Designing a minibinder against steroid delta-isomerase

The target is a steroid delta-isomerase from Cytophagales. Its binding site spans helices, strands and loops, and presents a mix of aromatic, aliphatic and polar side chains.

Target sequence: MKYVIALLILLPTLGYSQTPTELADLQLKGYNERNIELFLEAYSDTVKVYNFPNQLMYTGKTTMRQNYAGMFTNLPDLHCTIKSRVVVGNTVIDEEQVLFRKGQPEFHAVAIYKIANGKIQEVYFIAER

Starting sequence of the 91-residue minibinder: DLLEELLKQLDEIKEKIKKNPDPKDLEKYKKKIVDINVKFIPSASQELFPKIIEVFGKIGKAKSPEELAKDAIELLKEVIKEQIEMEKEEQ

Folding the sequences together gives this model.
């Protein structure tokens, strides 16, 4: 009778994950906790943010910090729920519903994240309208 | 006519700041502008959303009522006017 005891130690390392879904989840956690440093950890320093399909809105983590820190500070009810997710290679597509303030209609949108070099390099937003 | 009402409210705040830019009123004005920006969100077209987020950033950074008016109020007015113009063009 032979027994092989395999000790499988699966240690998720907070903030060290590099998979596309783990990066999308990292920035979602930062968003829902309104934690600007955690949110920004998922993004490259040179991230490009677009309105779909190709309208560049801004570049860089410095601008992202300024914009999102203000939102996180001023919106205590802010919460993003992922309704569905598609993952293809290094692309994550999240269908989102965002609550900005209790008692106001939620915002329905899609975010497309493109990952390279262990960071989110591009974001494309598609709003319902 | 929500969009025109929001613009009117922003102009009223701007006029109050112009007449009496009391630093003690800064947080009161910030809260009013946050409320207006949030009320605008359900009406906004997709391409304006990053600018809506930028308004929150400018509110957070403002250190005086004058800075709030120059930076946050003026940007929000521009964004709402842009939405109004886009709605006219859809006709």
């Amino acid at each position: 009778m032979k027994y092989v005891i395999a000790l499988l130690i699966l240690l998720p390392t907070l903030g060290y994950s590099q998979t596309p879904t783990e990066l999308a989840d990292l920035q979602l956690k930062g968003y829902n906790e309104r934690n600007i440093e955690l949110f920004l950890e998922a993004y490259s320093d040179t991230v490009k943010v677009y309105n779909f399909p190709n309208q560049l809105m801004y570049t860089g983590k410095t601008t992202m910090r300024q914009n999102y820190a203000g939102m996180f500070t001023n919106l205590p009810d802010l919460h993003c729920t992922i309704k569905s997710r598609v993952v293809v290679g290094n692309t994550v597509i999240d269908e989102e519903q965002v609550l900005f303030r209790k008692g106001q209609p939620e915002f329905h949108a899609v975010a497309i994240y493109k990952i390279a070099n262990g960071k989110i390099q591009e974001v494309y937003f598609i709003a319902e309208r | 006519d929500l969009l025109e009402e929001l613009l009117k409210q922003l102009d009223e705040i701007k006029e109050k700041i112009k007449k009496n830019p009391d630093p003690k009123d800064l947080e009161k004005y910030k809260k009013k502008i946050v409320d207006i920006n949030v009320k605008f969100i359900p009406s906004a077209s997709q391409e304006l959303f990053p600018k809506i987020i930028e308004v929150f950033g400018k509110i957070g950074k403002a250190k005086s009522p004058e800075e709030l008016a120059k930076d946050a109020i003026e940007l929000l007015k521009e964004v709402i006017k842009e939405q109004i113009e886009m709605e006219k063009e859809e006709q």

All structures and binding outcomes here come from computation rather than experiment. Each design is made from the parent sequence, meaning the best one so far, and every change is in the binder.

The first design is V38F/P50V. In binder helix 2, Val38 rests against target Arg101 and makes a backbone hydrogen bond to target Gln104. In helix 3, Pro50 touches target Met57. The binder's predicted hold loosens sharply. No reliable pose emerges, so contacts cannot show which change is responsible.

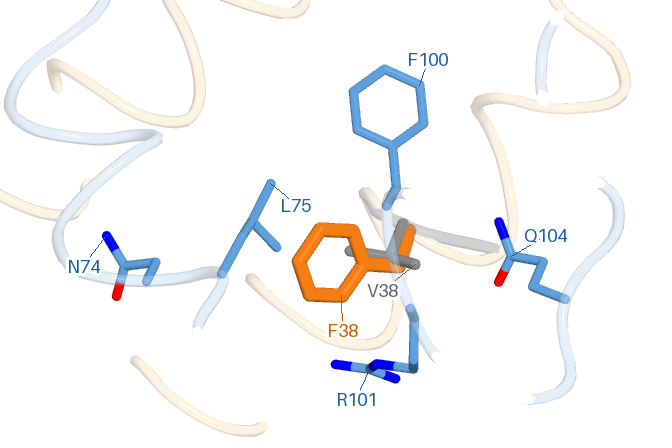
V38F laid onto the parent pose near target Phe100 and Arg101, with the old side chain gray, the new one orange and target residues blue. These views use one predicted model apiece and draw its polar contacts as dashes; the discussion ignores those that don't recur across predictions.

F49Y adds a hydroxyl to a helix 3 ring that lies against target Phe100 and Phe107. The modelled interface becomes neither much stronger nor much weaker. Tyr49 keeps only the Phe107 contact, and although the hydroxyl seems tolerated, it is not carried forward.

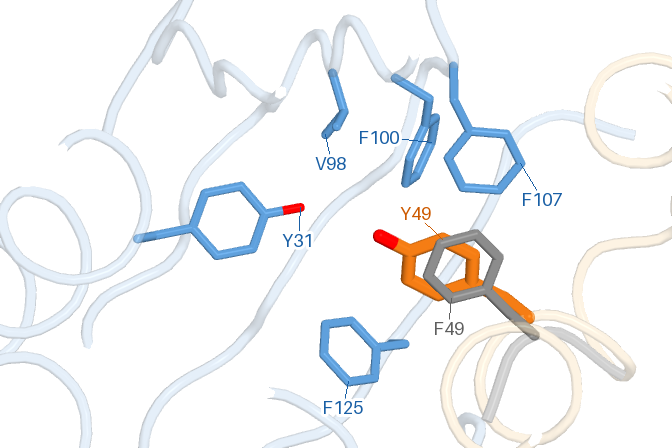
F49Y among target Tyr31, Phe100, Phe107 and Phe125.

In S43D/Q46W, the binder's original Ser43 grazes target Arg129, while Gln46 touches target Ile126 and Ala127 and hydrogen-bonds to the target backbone at Phe125 and Ala127. The variant is predicted to associate about as readily as the parent sequence, which stays. Asp43 has no steady partner. Trp46 meets target Asn51 and Ala127, with a backbone hydrogen bond to Asn51, perhaps offsetting the bonds lost.

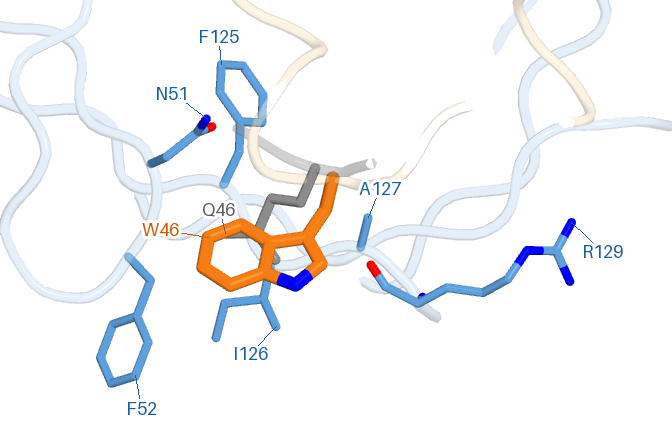
Q46W beside target Asn51, Phe125 and Ala127.

F56I replaces a helix 3 ring lying on target Gly70, Met71 and Leu75. Computed affinity falls steeply, and no dependable pose is found. The shorter, branched isoleucine may be unable to cover the same patch.

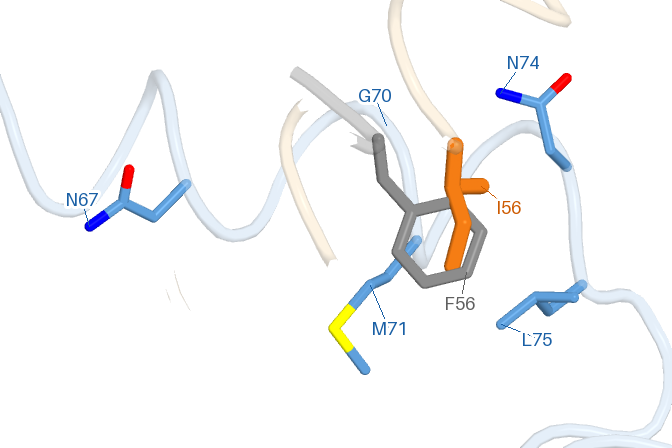
F56I near target Gly70, Met71 and Leu75.

V38Q/I41Q puts amides in place of binder Val38, next to target Arg101 and Gln104, and binder Ile41, on target Phe100. It is predicted to perform worse than the parent sequence. Gln38 touches target Leu75 and Arg101 but loses the Gln104 bond, while Gln41 still meets Phe100. Polar groups probably suit these greasy neighbours poorly.

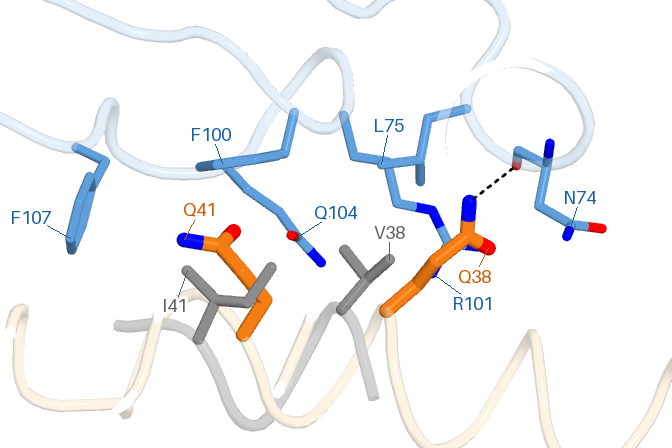
V38Q/I41Q with target Leu75, Phe100 and Arg101.

V34L lengthens a helix 2 side chain that touches target Asn74. What it produces is tighter predicted binding, and it joins the parent sequence. Leu34 reaches target Gly70 and Leu75, likely adding hydrophobic cover. Nearby, binder Lys31 picks up Asn74, and binder Val38 trades target Arg101 and Gln104 for Phe100.

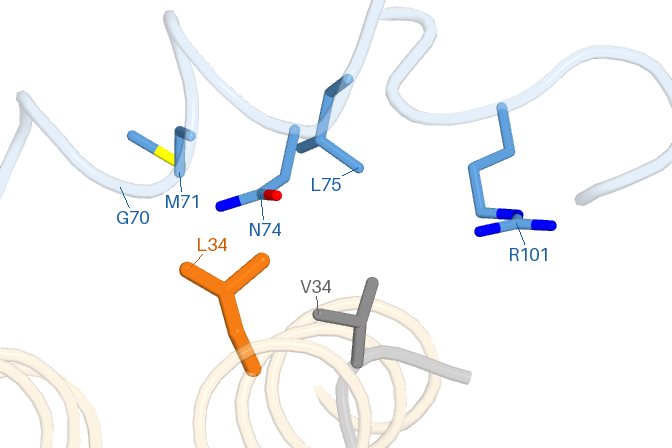
V34L facing target Gly70, Asn74 and Leu75.

V38F/Q46P alters binder Val38, now on target Phe100, and binder Gln46, which hydrogen-bonds to target Asn51 and the backbone of target Phe52, Phe125 and Ala127. The modelled hold loosens greatly, leaving no trustworthy pose. Proline cannot donate those bonds, but both designs containing Phe38 lose their pose, so crowding there is also plausible.

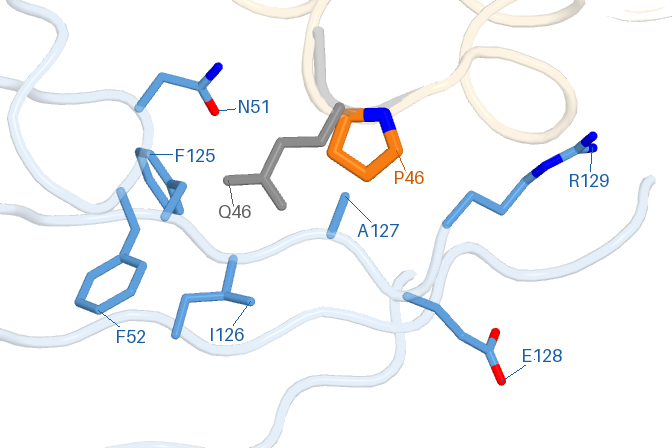
Q46P laid onto the parent pose near target Asn51, Phe125 and Ala127.

K31E/K61N removes two binder lysines, which touch target Asn74 and Gln66 respectively. The interface is predicted to become much weaker. Glu31 forms a salt bridge with target Arg101, yet Asn61 has no lasting contact and binder Leu34 leaves target Gly70 and Leu75. The new charge pair apparently cannot repay the lost packing.

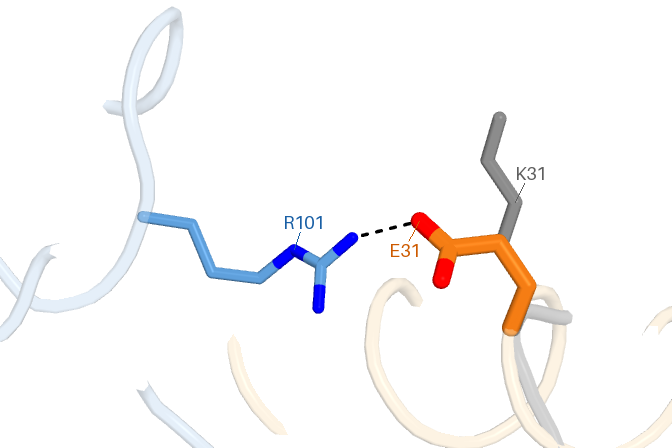
K31E and target Arg101, with the old binder laid onto the new pose.

P50V/E54Q changes helix 3, where Pro50 touches target Asn51, Gln55 and Met57 and Glu54 has no steady partner. The variant is expected to associate more readily, and becomes the parent sequence. In a shifted pose, Val50 sits against target Val49, Met57, Tyr58 and Phe125, and Gln54 hydrogen-bonds to the Met57 backbone. Either change could supply the gain, and the result points suspicion at Phe38 in the first design.

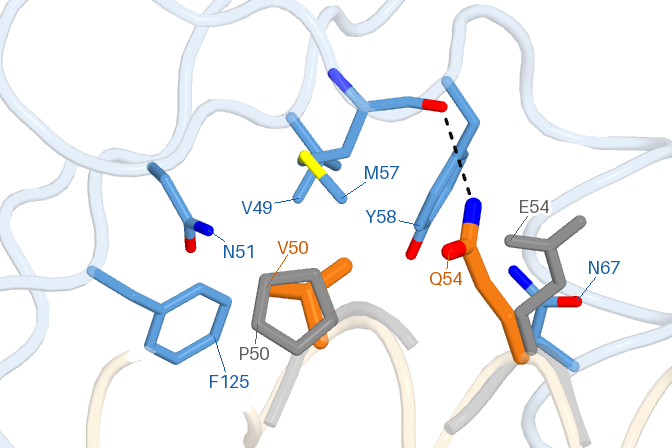
P50V/E54Q near target Val49, Met57, Tyr58 and Phe125, with the old binder laid onto the new pose.

K39Y/F56L replaces binder Lys39, which brushes target Arg101 and Gln104, and binder Phe56, on target Met71 and Leu75. Predicted affinity slips. The pose moves, Tyr39 leans on Gln104, and Leu56 keeps only Met71, suggesting that leucine lacks the ring's reach, though the tyrosine may also contribute.

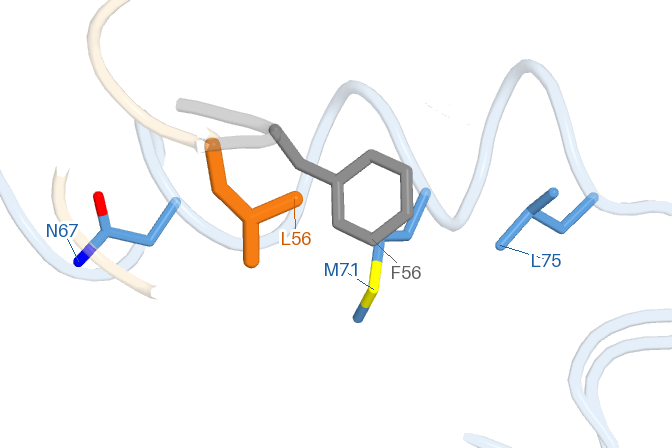
F56L beside target Asn67, Met71 and Leu75.

I41F enlarges the helix 2 residue on target Phe100 and Phe107. In the prediction it performs far worse than the parent sequence. Phe41 keeps both partners, but binder Phe49 loses target Phe100 and Ala109, so the added ring may crowd out its neighbour.

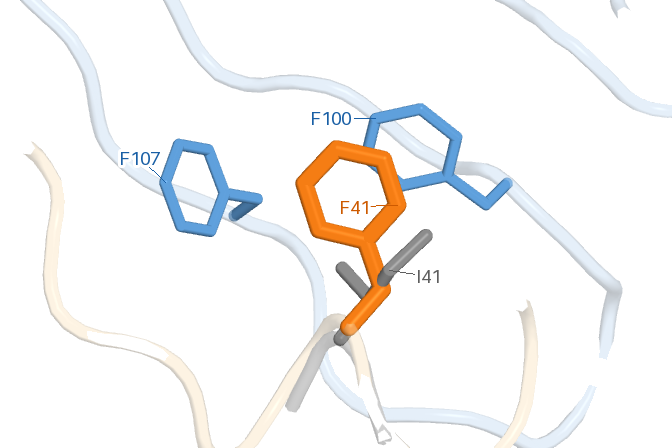
I41F against target Phe100 and Phe107.

S45A removes a hydroxyl from a binder loop residue that only skims target Phe107. The result is much weaker predicted binding, without a reliable pose. So slight a contact does not explain this; the serine may help shape the turn into helix 3.

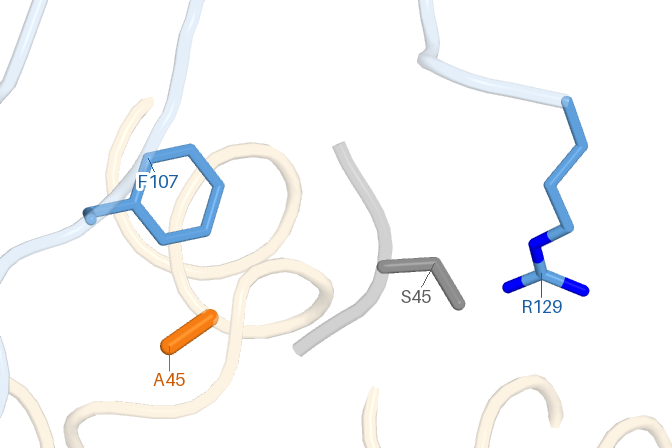
S45A laid onto the parent pose near target Phe107 and Arg129.

E90D shortens a helix 4 acid that forms a salt bridge with target Arg129. The computed hold is essentially unchanged, and the parent sequence keeps Glu90. Asp90 makes the same bridge, suggesting that either length serves.

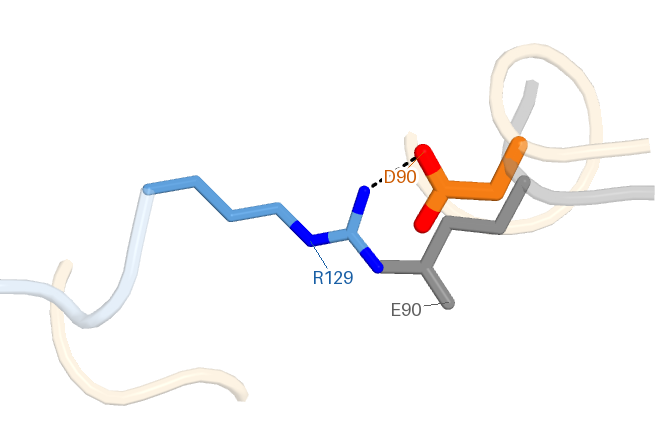
E90D next to target Arg129.

Q54E/F56P changes binder Gln54, bonded to the target Met57 backbone, and binder Phe56, on target Met71 and Leu75. The modelled interface becomes far weaker. The pose shifts, Glu54 loses the bond, and Pro56 hardly reaches target Gln66 and Asn67. Besides removing the ring, proline probably distorts helix 3.

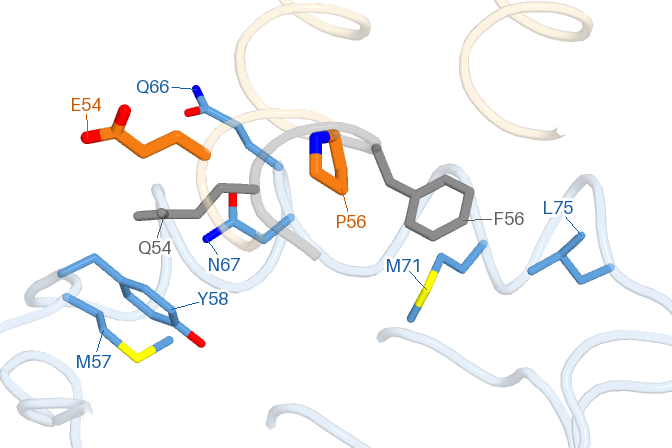
Q54E/F56P with target Met57, Asn67, Met71 and Leu75.

I41L/F56T swaps binder Ile41, on target Phe100 and Phe107, and binder Phe56, on target Met71 and Leu75. The variant is predicted to associate far less readily than the parent sequence. Leu41 keeps its partners, while Thr56 touches Met71 and bonds to the target Asn67 backbone but misses Leu75. As with I41F, binder Phe49 loses target Phe100 and Ala109, so either change may be costly.

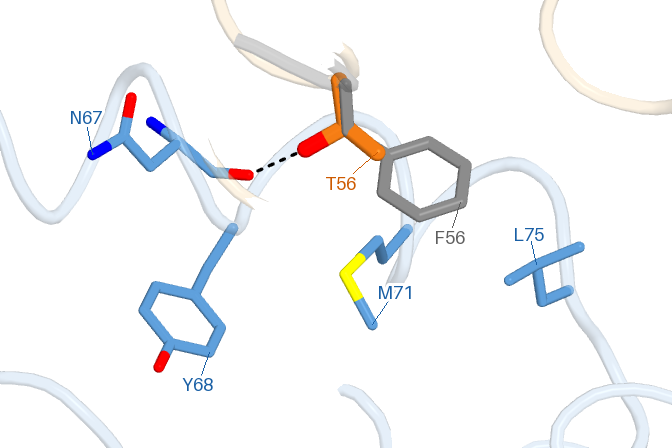
F56T near target Asn67, Met71 and Leu75.

E47R/K61N alters helix 3, where Glu47 makes a backbone hydrogen bond to target Asn51 and Lys61 grazes target Gln66. Predicted affinity climbs, and both changes enter the parent sequence. Arg47 keeps that bond and adds one to the target Arg129 backbone, while Asn61 bonds to the Gln66 backbone. These may outweigh the loss of binder Gln54's bond. K61N also appears in the much weaker design with K31E, so its own contribution is uncertain.

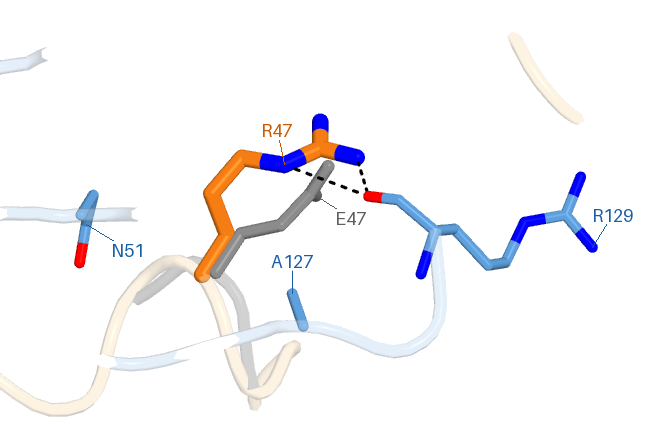
E47R with target Asn51, Ala127 and Arg129.

I53W enlarges a helix 3 residue nestled against target Asn67, Tyr68 and Met71. It is computed to perform far worse than the parent sequence. Trp53 meets the same residues, but the pose shifts and binder Gln46 loses target Phe107 and His108. The indole's bulk probably levers the helix out of place.

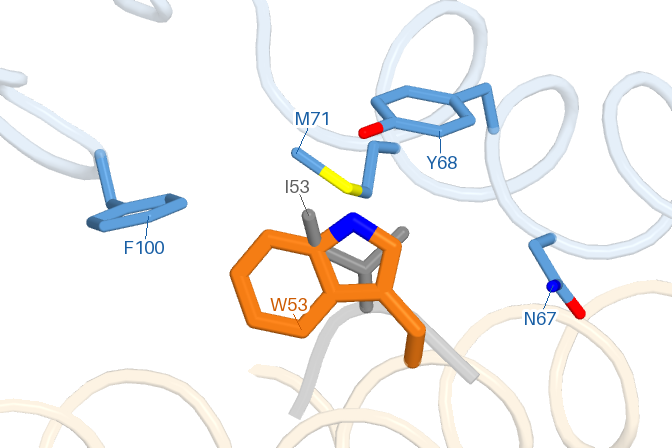
I53W against target Asn67, Tyr68 and Met71.

The best design overall carries V34L/E47R/P50V/E54Q/K61N. It has a confidently modelled interface and is predicted to bind far better than the start.

Final sequence: DLLEELLKQLDEIKEKIKKNPDPKDLEKYKKKILDINVKFIPSASQRLFVKIIQVFGKIGNAKSPEELAKDAIELLKEVIKEQIEMEKEEQ

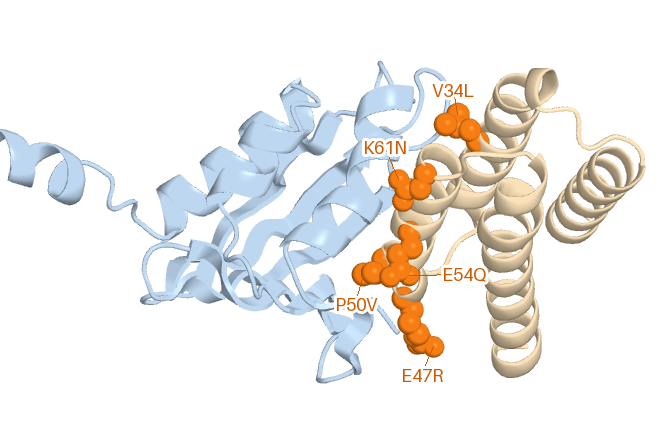
The final complex, with the target pale blue, the binder pale orange and side chains that differ from the start as orange spheres.

The predictions favor a closely fitted hydrophobic face on binder helices 2 and 3. Phe56 covers target Met71, Leu75 and Phe100, and every design replacing it fares worse. Binder position 49 takes phenylalanine or tyrosine against target Phe107. Aliphatic binder residues fill the rest: Leu34 by target Leu75, Val38 by target Arg101, Ile41 by target Phe100 and Phe107, Val50 by target Met57, Tyr58 and Phe125, and Ile53 by target Tyr68 and Met71.

Around that face, the favored binder hydrogen-bonds to target backbone through Gln46, Arg47 and Asn61, and pairs Asp35 and Glu90 with target Arg101 and Arg129 respectively. The predictions argue for keeping binder Ser45 and avoiding large aromatics at binder positions 41 and 53. With less certainty, since these come in pairs of changes, they also disfavor phenylalanine at 38, glutamine at 38 or 41, glutamate at 31 and proline at 46 or 56.